Biochemist: The target is a DUF7770 domain-containing protein from Sordariomycetes, possibly just one domain of it.

Its sequence is: MGCGPSSPSKSQGESSHTNFEMHNLNPLSYTPETAENEIRSSVVVTVHFVAHTIVEGGGNHWVISLQTAPRKSIRLEIVPGAYPGRVGFLGRLDIIRHPYGITRHSNKTVSIPAQPGHTVGHFLDAIVGADNHRYEFTQSGRGCGGWVRDQFYLFVQRGLLPPGWEAEFEAAINVFGCKMSLVDLGR

The starting design, a 66-residue minibinder, is: MSEEEESKIHLEIFRGLTIEQLEKGYKFLSRYLKINPYLSEIAKRYLKLMLKNIAYVIEEKKKAMQ

Predicted complex (target, then binder):
Amino acid sequence: MGCGPSSPSKSQGESSHTNFEMHNLNPLSYTPETAENEIRSSVVVTVHFVAHTIVEGGGNHWVISLQTAPRKSIRLEIVPGAYPGRVGFLGRLDIIRHPYGITRHSNKTVSIPAQPGHTVGHFLDAIVGADNHRYEFTQSGRGCGGWVRDQFYLFVQRGLLPPGWEAEFEAAINVFGCKMSLVDLGR
Amino acid sequence: MSEEEESKIHLEIFRGLTIEQLEKGYKFLSRYLKINPYLSEIAKRYLKLMLKNIAYVIEEKKKAMQ
Repeated sequence: MGCGPSSPSKSQGESSHTNFEMHNLNPLSYTPETAENEIRSSVVVTVHFVAHTIVEGGGNHWVISLQTAPRKSIRLEIVPGAYPGRVGFLGRLDIIRHPYGITRHSNKTVSIPAQPGHTVGHFLDAIVGADNHRYEFTQSGRGCGGWVRDQFYLFVQRGLLPPGWEAEFEAAINVFGCKMSLVDLGR
Repeated sequence: MSEEEESKIHLEIFRGLTIEQLEKGYKFLSRYLKINPYLSEIAKRYLKLMLKNIAYVIEEKKKAMQ
């Protein structure tokens, strides 16, 4: 196995402020901010892939909801962030504690029982380990639906979700994801 | 993180972009916010703050060109 990979070095910026570097190094945002450890240690019972209701001129907004109890869930929401990417904006992953299991504002929800014994932290570590928290939104059509699809397959690959739900998930994402693409084109 | 602290980060980033990049970003983010009404309240607040700070930097750069 090779050791010491050589990567073309680029000029290191004259970084001047710790807050800027912390934001760039950790594009995750917890709500409440003080609840990170509590959120991460919560055991996930069911994962919901949610396409929110369409409004006039809009498409479906996709999120992931990690249900930890009948009236408790953690919403994972990718949104365009401030940091520029190569052709658009890098995403920011919002991690939000909610006092409900499933939102009522859904056109479609695909609900899959989580493999036993996994916490919100295990799901987040999978996302970060795959670098999927650095998702780039583009003006040509990459949006939240694409991000959710990436995480579905990642969760199955990493053993956080059972195999066998791929057809149901794809049926949902193809019907409701196409509308999101039209929304992106309506700039 | 406070809005003041978050804005400081936004301004540093956006000042490194051209007016053209900022205007394209403003248009995209404005549309994204408008067509996704079921974004979380935290996401809405964040996007609105980004838009405010982009507009501020656009104005700042235009004044510097006078």

Where does the binder sit?

Structural biologist: Its three helices meet the target's P80–P84 loop, while its own loop, N36 to S40, lies against target H52, H61, R75, E77 and their neighbours. All structures and binding effects here are inferred by computation, not observed.

Biochemist: What does P37M do in that binder loop?

Structural biologist: The prediction is essentially unchanged. Methionine rests against target V55 just as proline does, so either nonpolar side chain seems to serve. P37 stays.

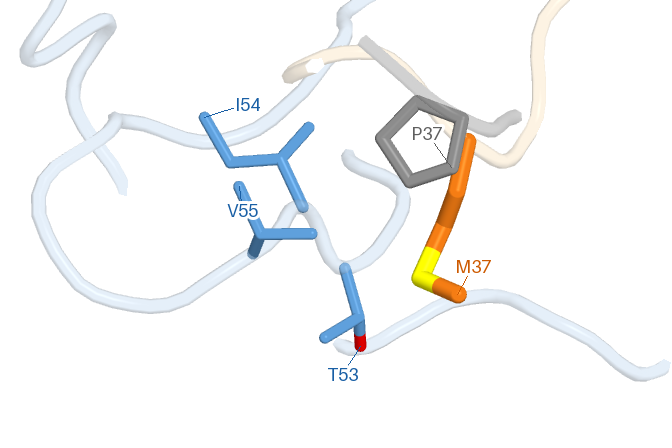
P37M beside target T53, I54 and V55, with the old side chain gray, the new one orange and target residues blue. In every panel, a dashed line is a polar contact in that particular model; the text goes by what most predictions agree on, which may be fewer bonds.

Biochemist: And I42P, in helix 3?

Structural biologist: That is a predicted gain, and it becomes the best design so far. Proline keeps isoleucine's contact with target T31 and adds I96. Binder L29 now reaches target G81 and A82, and binder A43 meets target V79, though some contacts go, including binder Y46's hydrogen bond to the target A82 backbone. Proline often suits the start of a helix, and may seat this one better.

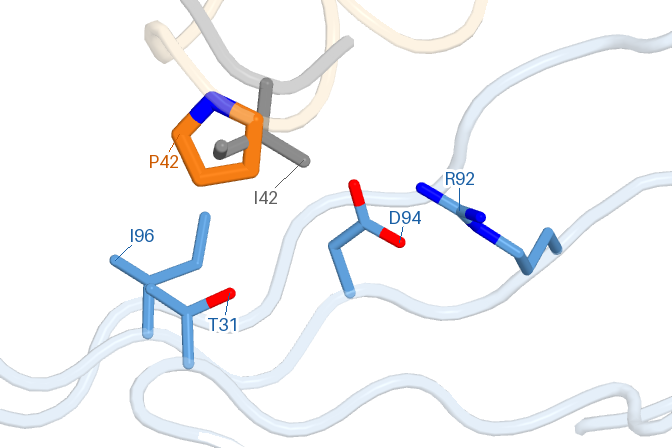
I42P with target T31, R92, D94 and I96.

Biochemist: With P42 in place, what about Y38G in the loop?

Structural biologist: It comes out behind in the prediction. The backbone hydrogen bond to target R75 survives, but glycine has nothing to replace the ring lying against target H52, T53 and H105. It may also loosen the loop.

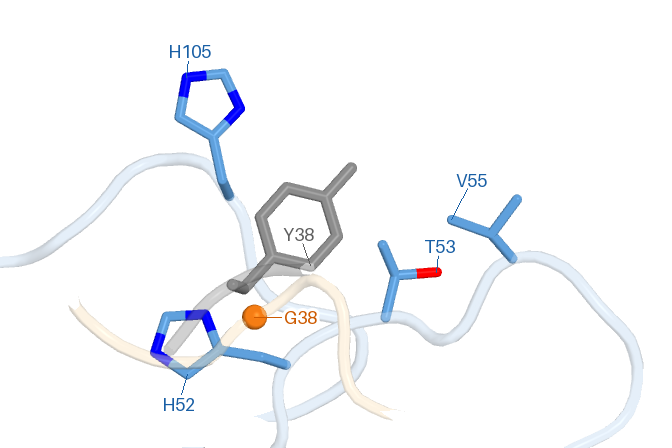
Y38G with target H52, T53, V55 and H105.

Biochemist: How does L47Y fare in helix 3?

Structural biologist: By the model, this variant is much less likely to bind. Leucine sits against target V79 and P80, whereas with tyrosine the binder cannot be placed reliably. A larger, polar-tipped ring may not fit there, but there are no dependable new contacts to confirm that.

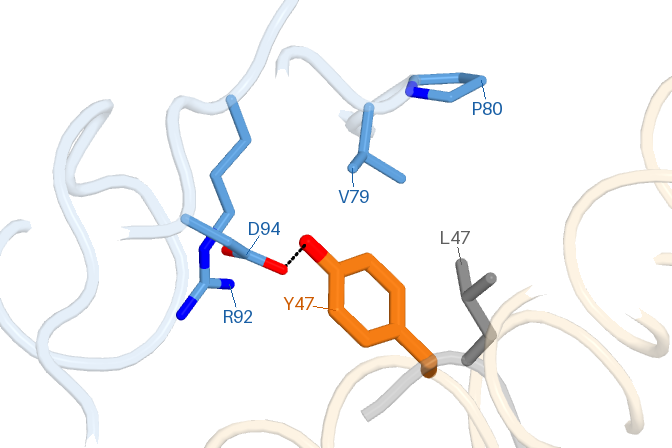
L47Y with target V79, P80, R92 and D94.

Biochemist: What about H10M+I35N, in helices 1 and 2?

Structural biologist: The pair comes out ahead in the prediction, and both edits carry forward. Binder position 10 only grazes target Y83 with either residue, and asparagine at 35 touches target G58 and M180 as isoleucine does. Binder R31 loses a hydrogen bond to the target G57 backbone. These contacts don't explain the gain, and neither edit can be credited alone.

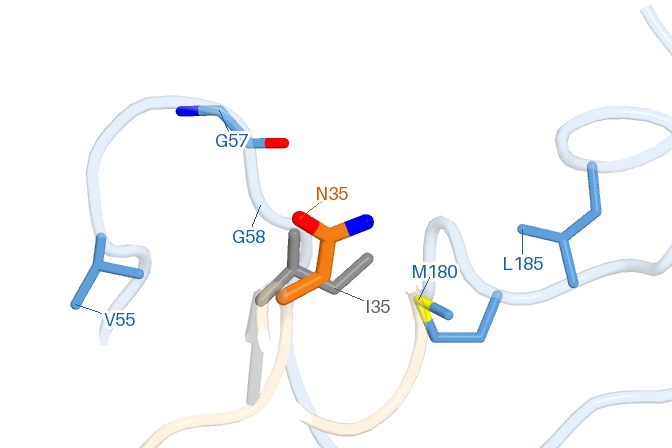
I35N with target V55, G57, G58, M180 and L185.

Biochemist: And L17Y, in the loop after helix 1?

Structural biologist: It gives a predicted loss against the new best design so far. Tyrosine still meets target P84, as leucine does, but binder I13 loses target L25 and binder N35 loses target M180. Accommodating the ring may nudge the binder away elsewhere.

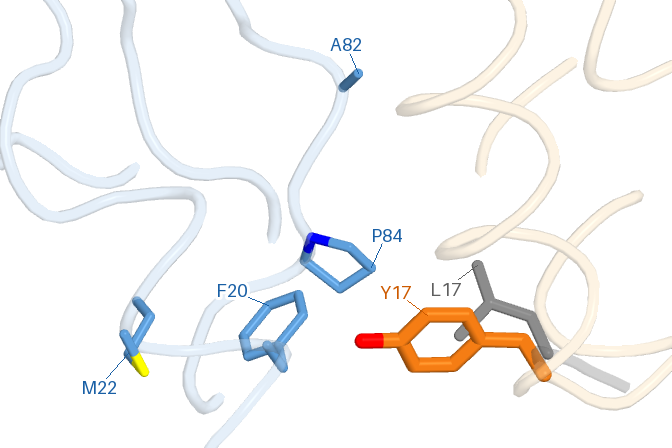
L17Y with target F20, M22, A82 and P84.

Biochemist: What happens with Y32R+N35R in helix 2?

Structural biologist: There is a large predicted loss. Beforehand, binder Y32 nestles against target P80, F137 and M180, and binder N35 against target G58 and M180. Afterwards, no trustworthy arrangement emerges. Two long, positive side chains probably suit this largely nonpolar patch poorly, though their effects can't be separated.

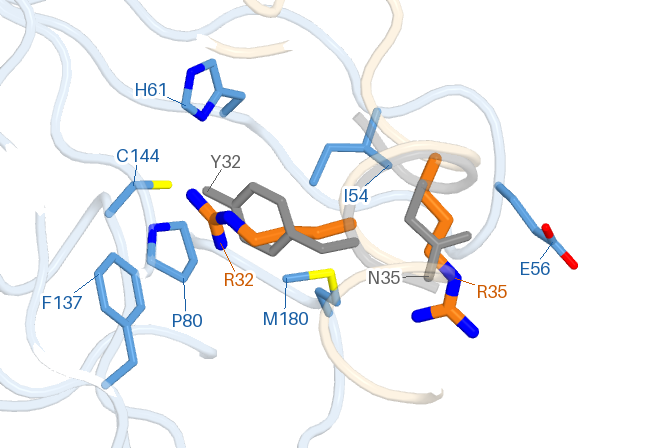
Y32R+N35R with target residues including E56, H61, P80, F137 and M180.

Biochemist: How about L29I+S40V, in helix 2 and the following loop?

Structural biologist: That variant falls far behind in the prediction, with no reliable placement. In the best design so far, L29 covers target P80, G81 and A82, while S40 hydrogen-bonds to target E77 through both backbone and side chain. Valine lacks the hydroxyl, and isoleucine branches closer to the backbone than leucine. Either change could be responsible.

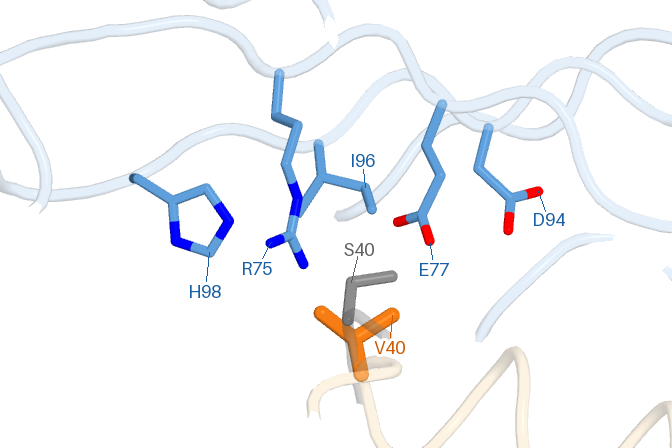
S40V with target R75, E77, D94, I96 and H98.

Biochemist: What does I9Y do in helix 1?

Structural biologist: The model makes binding less likely. Isoleucine leans on target F20, while tyrosine finds no lasting partner. Binder I13 also loses target L25, and binder Y32 and N35 lose target M180. The smaller aliphatic side chain appears to fit this edge better.

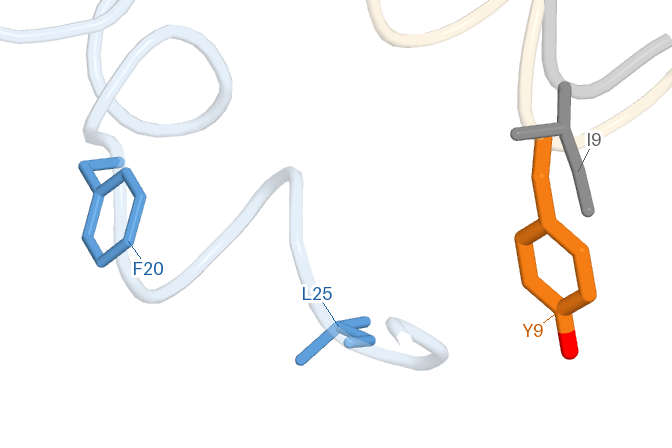
I9Y with target F20 and L25.

Biochemist: And L29F+Y38F?

Structural biologist: Together they bring a large predicted loss. Binder F38 retains tyrosine's contacts with target H52, T53, H105 and R75. Binder F29 keeps target P80 but trades G81 and A82 for F89, and binder F14 and L17 lose target Y83 and P84, respectively. That suggests trouble from the bulk at 29, but the missing hydroxyl at 38 can't be excluded.

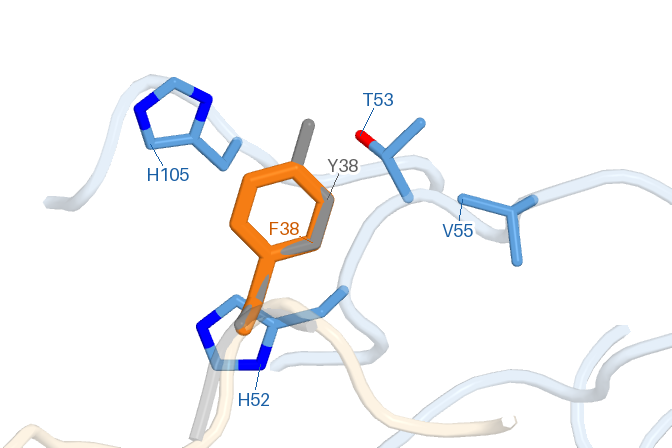
Y38F with target H52, T53, V55 and H105.

Biochemist: What about S40N on its own?

Structural biologist: It is far less likely to bind, by the model. Asparagine hydrogen-bonds to target E77 and D94 and touches I96, but serine's backbone bond to E77 disappears. The binder shifts, and its E6 loses a salt bridge with target R92. Serine's small size probably lets the loop approach closely, which the new side-chain contacts don't seem to make up for.

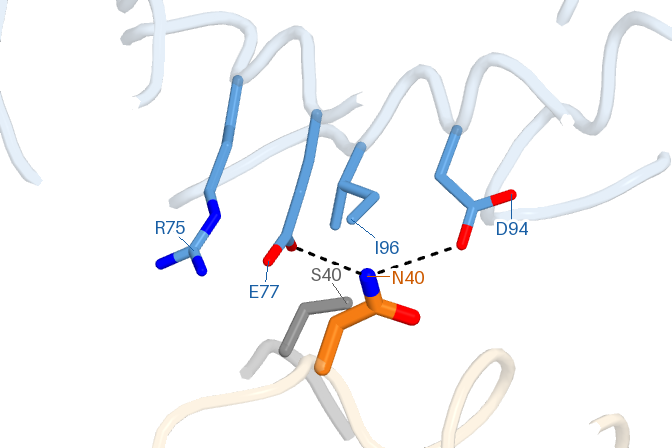
S40N with target R75, E77, D94 and I96.

Biochemist: How does K27M fare in helix 2?

Structural biologist: It comes out about level in the prediction, so K27 stays. Neither side chain makes a persistent contact with the target, which fits the indifference to charge here. Binder N35 loses target M180 without evident cost.

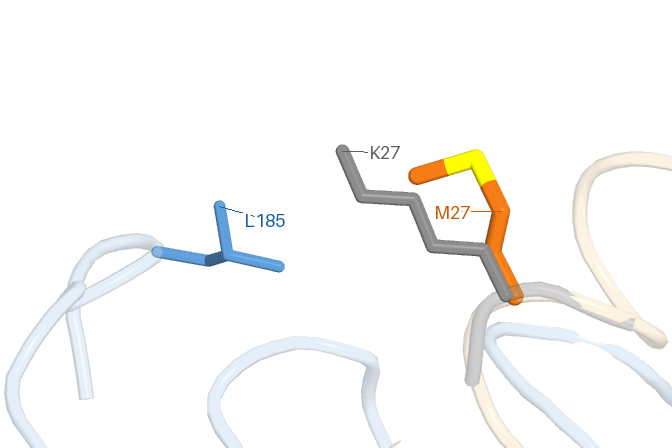
K27M with target L185.

Biochemist: Back in the loop, what does Y38E do?

Structural biologist: The predicted loss is large. Glutamate keeps the backbone bond to target R75 and the contact with H52, but gives up T53 and H105. Binder L29 also slips off target G81 and A82. Since glycine costs less, losing the ring is probably only part of it, and a partly buried negative charge may add a penalty.

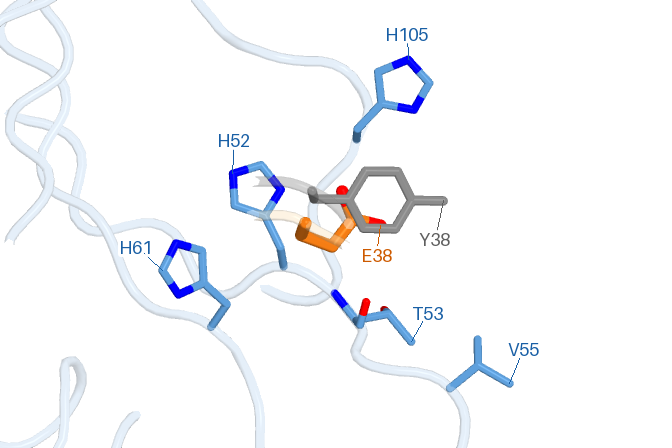
Y38E with target H52, T53, V55, H61 and H105.

Biochemist: And R31I+Y32T in helix 2?

Structural biologist: The prediction puts this variant far behind. Isoleucine still touches target L185 but cannot make arginine's hydrogen bond to its backbone. Threonine keeps target P80 but lacks tyrosine's reach to F137 and M180. New hydrogen bonds from binder N35 and N36 to target V55 and H61 apparently don't compensate, and either edit may contribute.

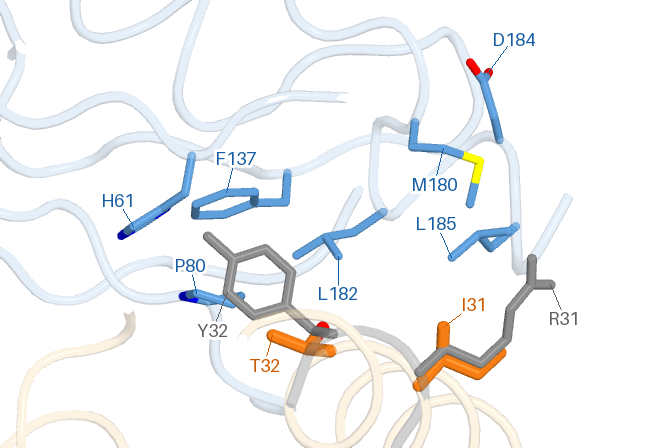
R31I+Y32T with target residues including P80, F137, M180 and L185.

Biochemist: What about Y32E+A43K, across helices 2 and 3?

Structural biologist: Binding becomes much less likely, by the model, and no dependable complex is found. Binder Y32 otherwise meets target P80, F137 and M180, and binder A43 meets target V79. Both edits would bring charge to nonpolar contacts, and lysine adds bulk, so either is a plausible cause.

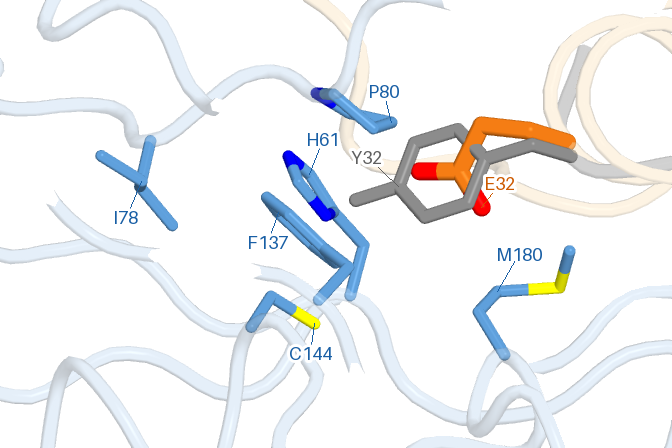
Y32E, with the variant overlaid on the earlier design's pose, among target H61, I78, P80, F137, C144 and M180.

Biochemist: How does Y32F fare?

Structural biologist: It gives a large predicted loss, although only a hydroxyl is removed. The ring keeps target P80 and F137 but loses M180, while binder F14, F28 and L29 lose target Y83, L182 and G81, respectively. The hydroxyl may help position helix 2, but it has no evident hydrogen bond to the target in the best design so far, so the contacts explain this only partly.

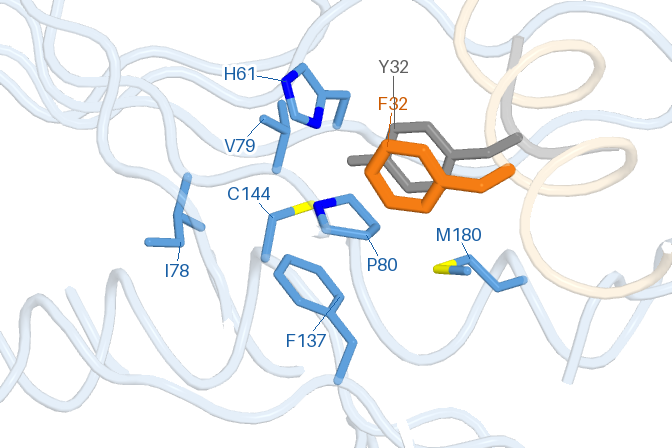
Y32F with target residues including H61, P80, F137 and M180.

Biochemist: And S2T+P42I, near the N-terminus and in helix 3?

Structural biologist: This pair comes out far behind in the prediction. Neither residue at binder position 2 holds a steady contact. Isoleucine at 42 keeps target T31 but loses I96, and binder L29 again lacks target G81 and A82. That mirrors I42P and points to the proline, although S2T isn't tested separately.

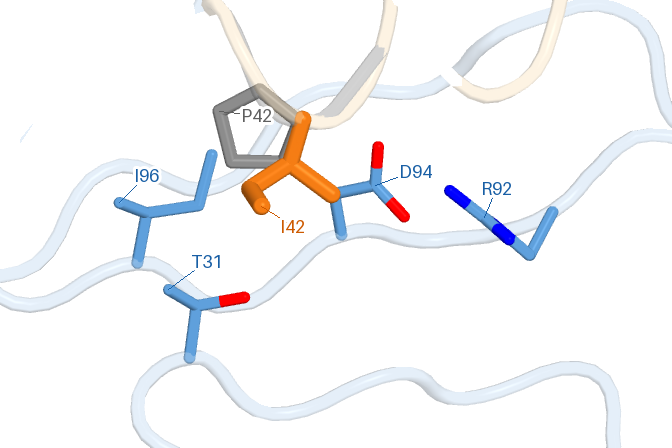
P42I with target T31, R92, D94 and I96.

Biochemist: Which design is best overall?

Structural biologist: The one carrying H10M+I35N+I42P, with a large predicted gain over the start and a confidently modelled interface.

Its sequence is: MSEEEESKIMLEIFRGLTIEQLEKGYKFLSRYLKNNPYLSEPAKRYLKLMLKNIAYVIEEKKKAMQ

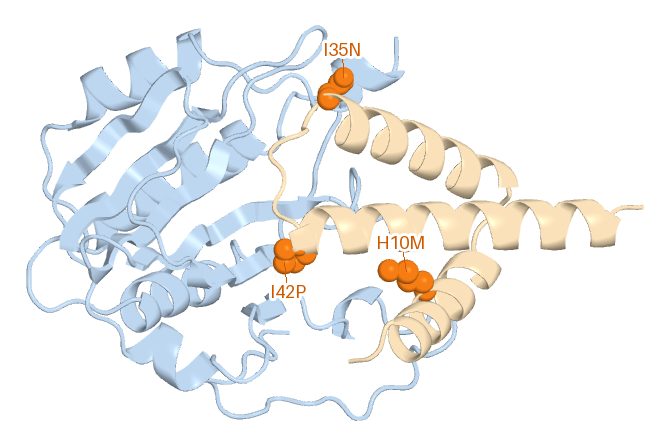
The whole final complex, with the target pale blue, the binder pale orange and side chains that differ from the start as orange spheres.

Biochemist: So what does this target want from a binder?

Structural biologist: The predictions favor closely fitted nonpolar side chains around target V79 to P84 and F137. On the binder, that means tyrosine specifically at 32, leucine at 17 and 47, and probably leucine at 29 and alanine at 43, which change only in paired edits. Binder I9 covers target F20. Binder I13, F28, Y46 and M50 also line the interface, and E6 pairs with target R92, but none of these is varied.

In the binder's loop, the predictions favor tyrosine at 38 against target H52, T53 and H105, and a small serine at 40, with backbone bonds to target R75 and E77 intact. Proline is preferred at binder position 42, M10 and N35 are favored as a pair, and positions 27 and 37 tolerate methionine. What they disfavor on the binder is tyrosine at 9, 17 or 47, glycine or glutamate at 38, a larger side chain at 40, losing the hydroxyl at 32, and probably charge against the target's nonpolar patches.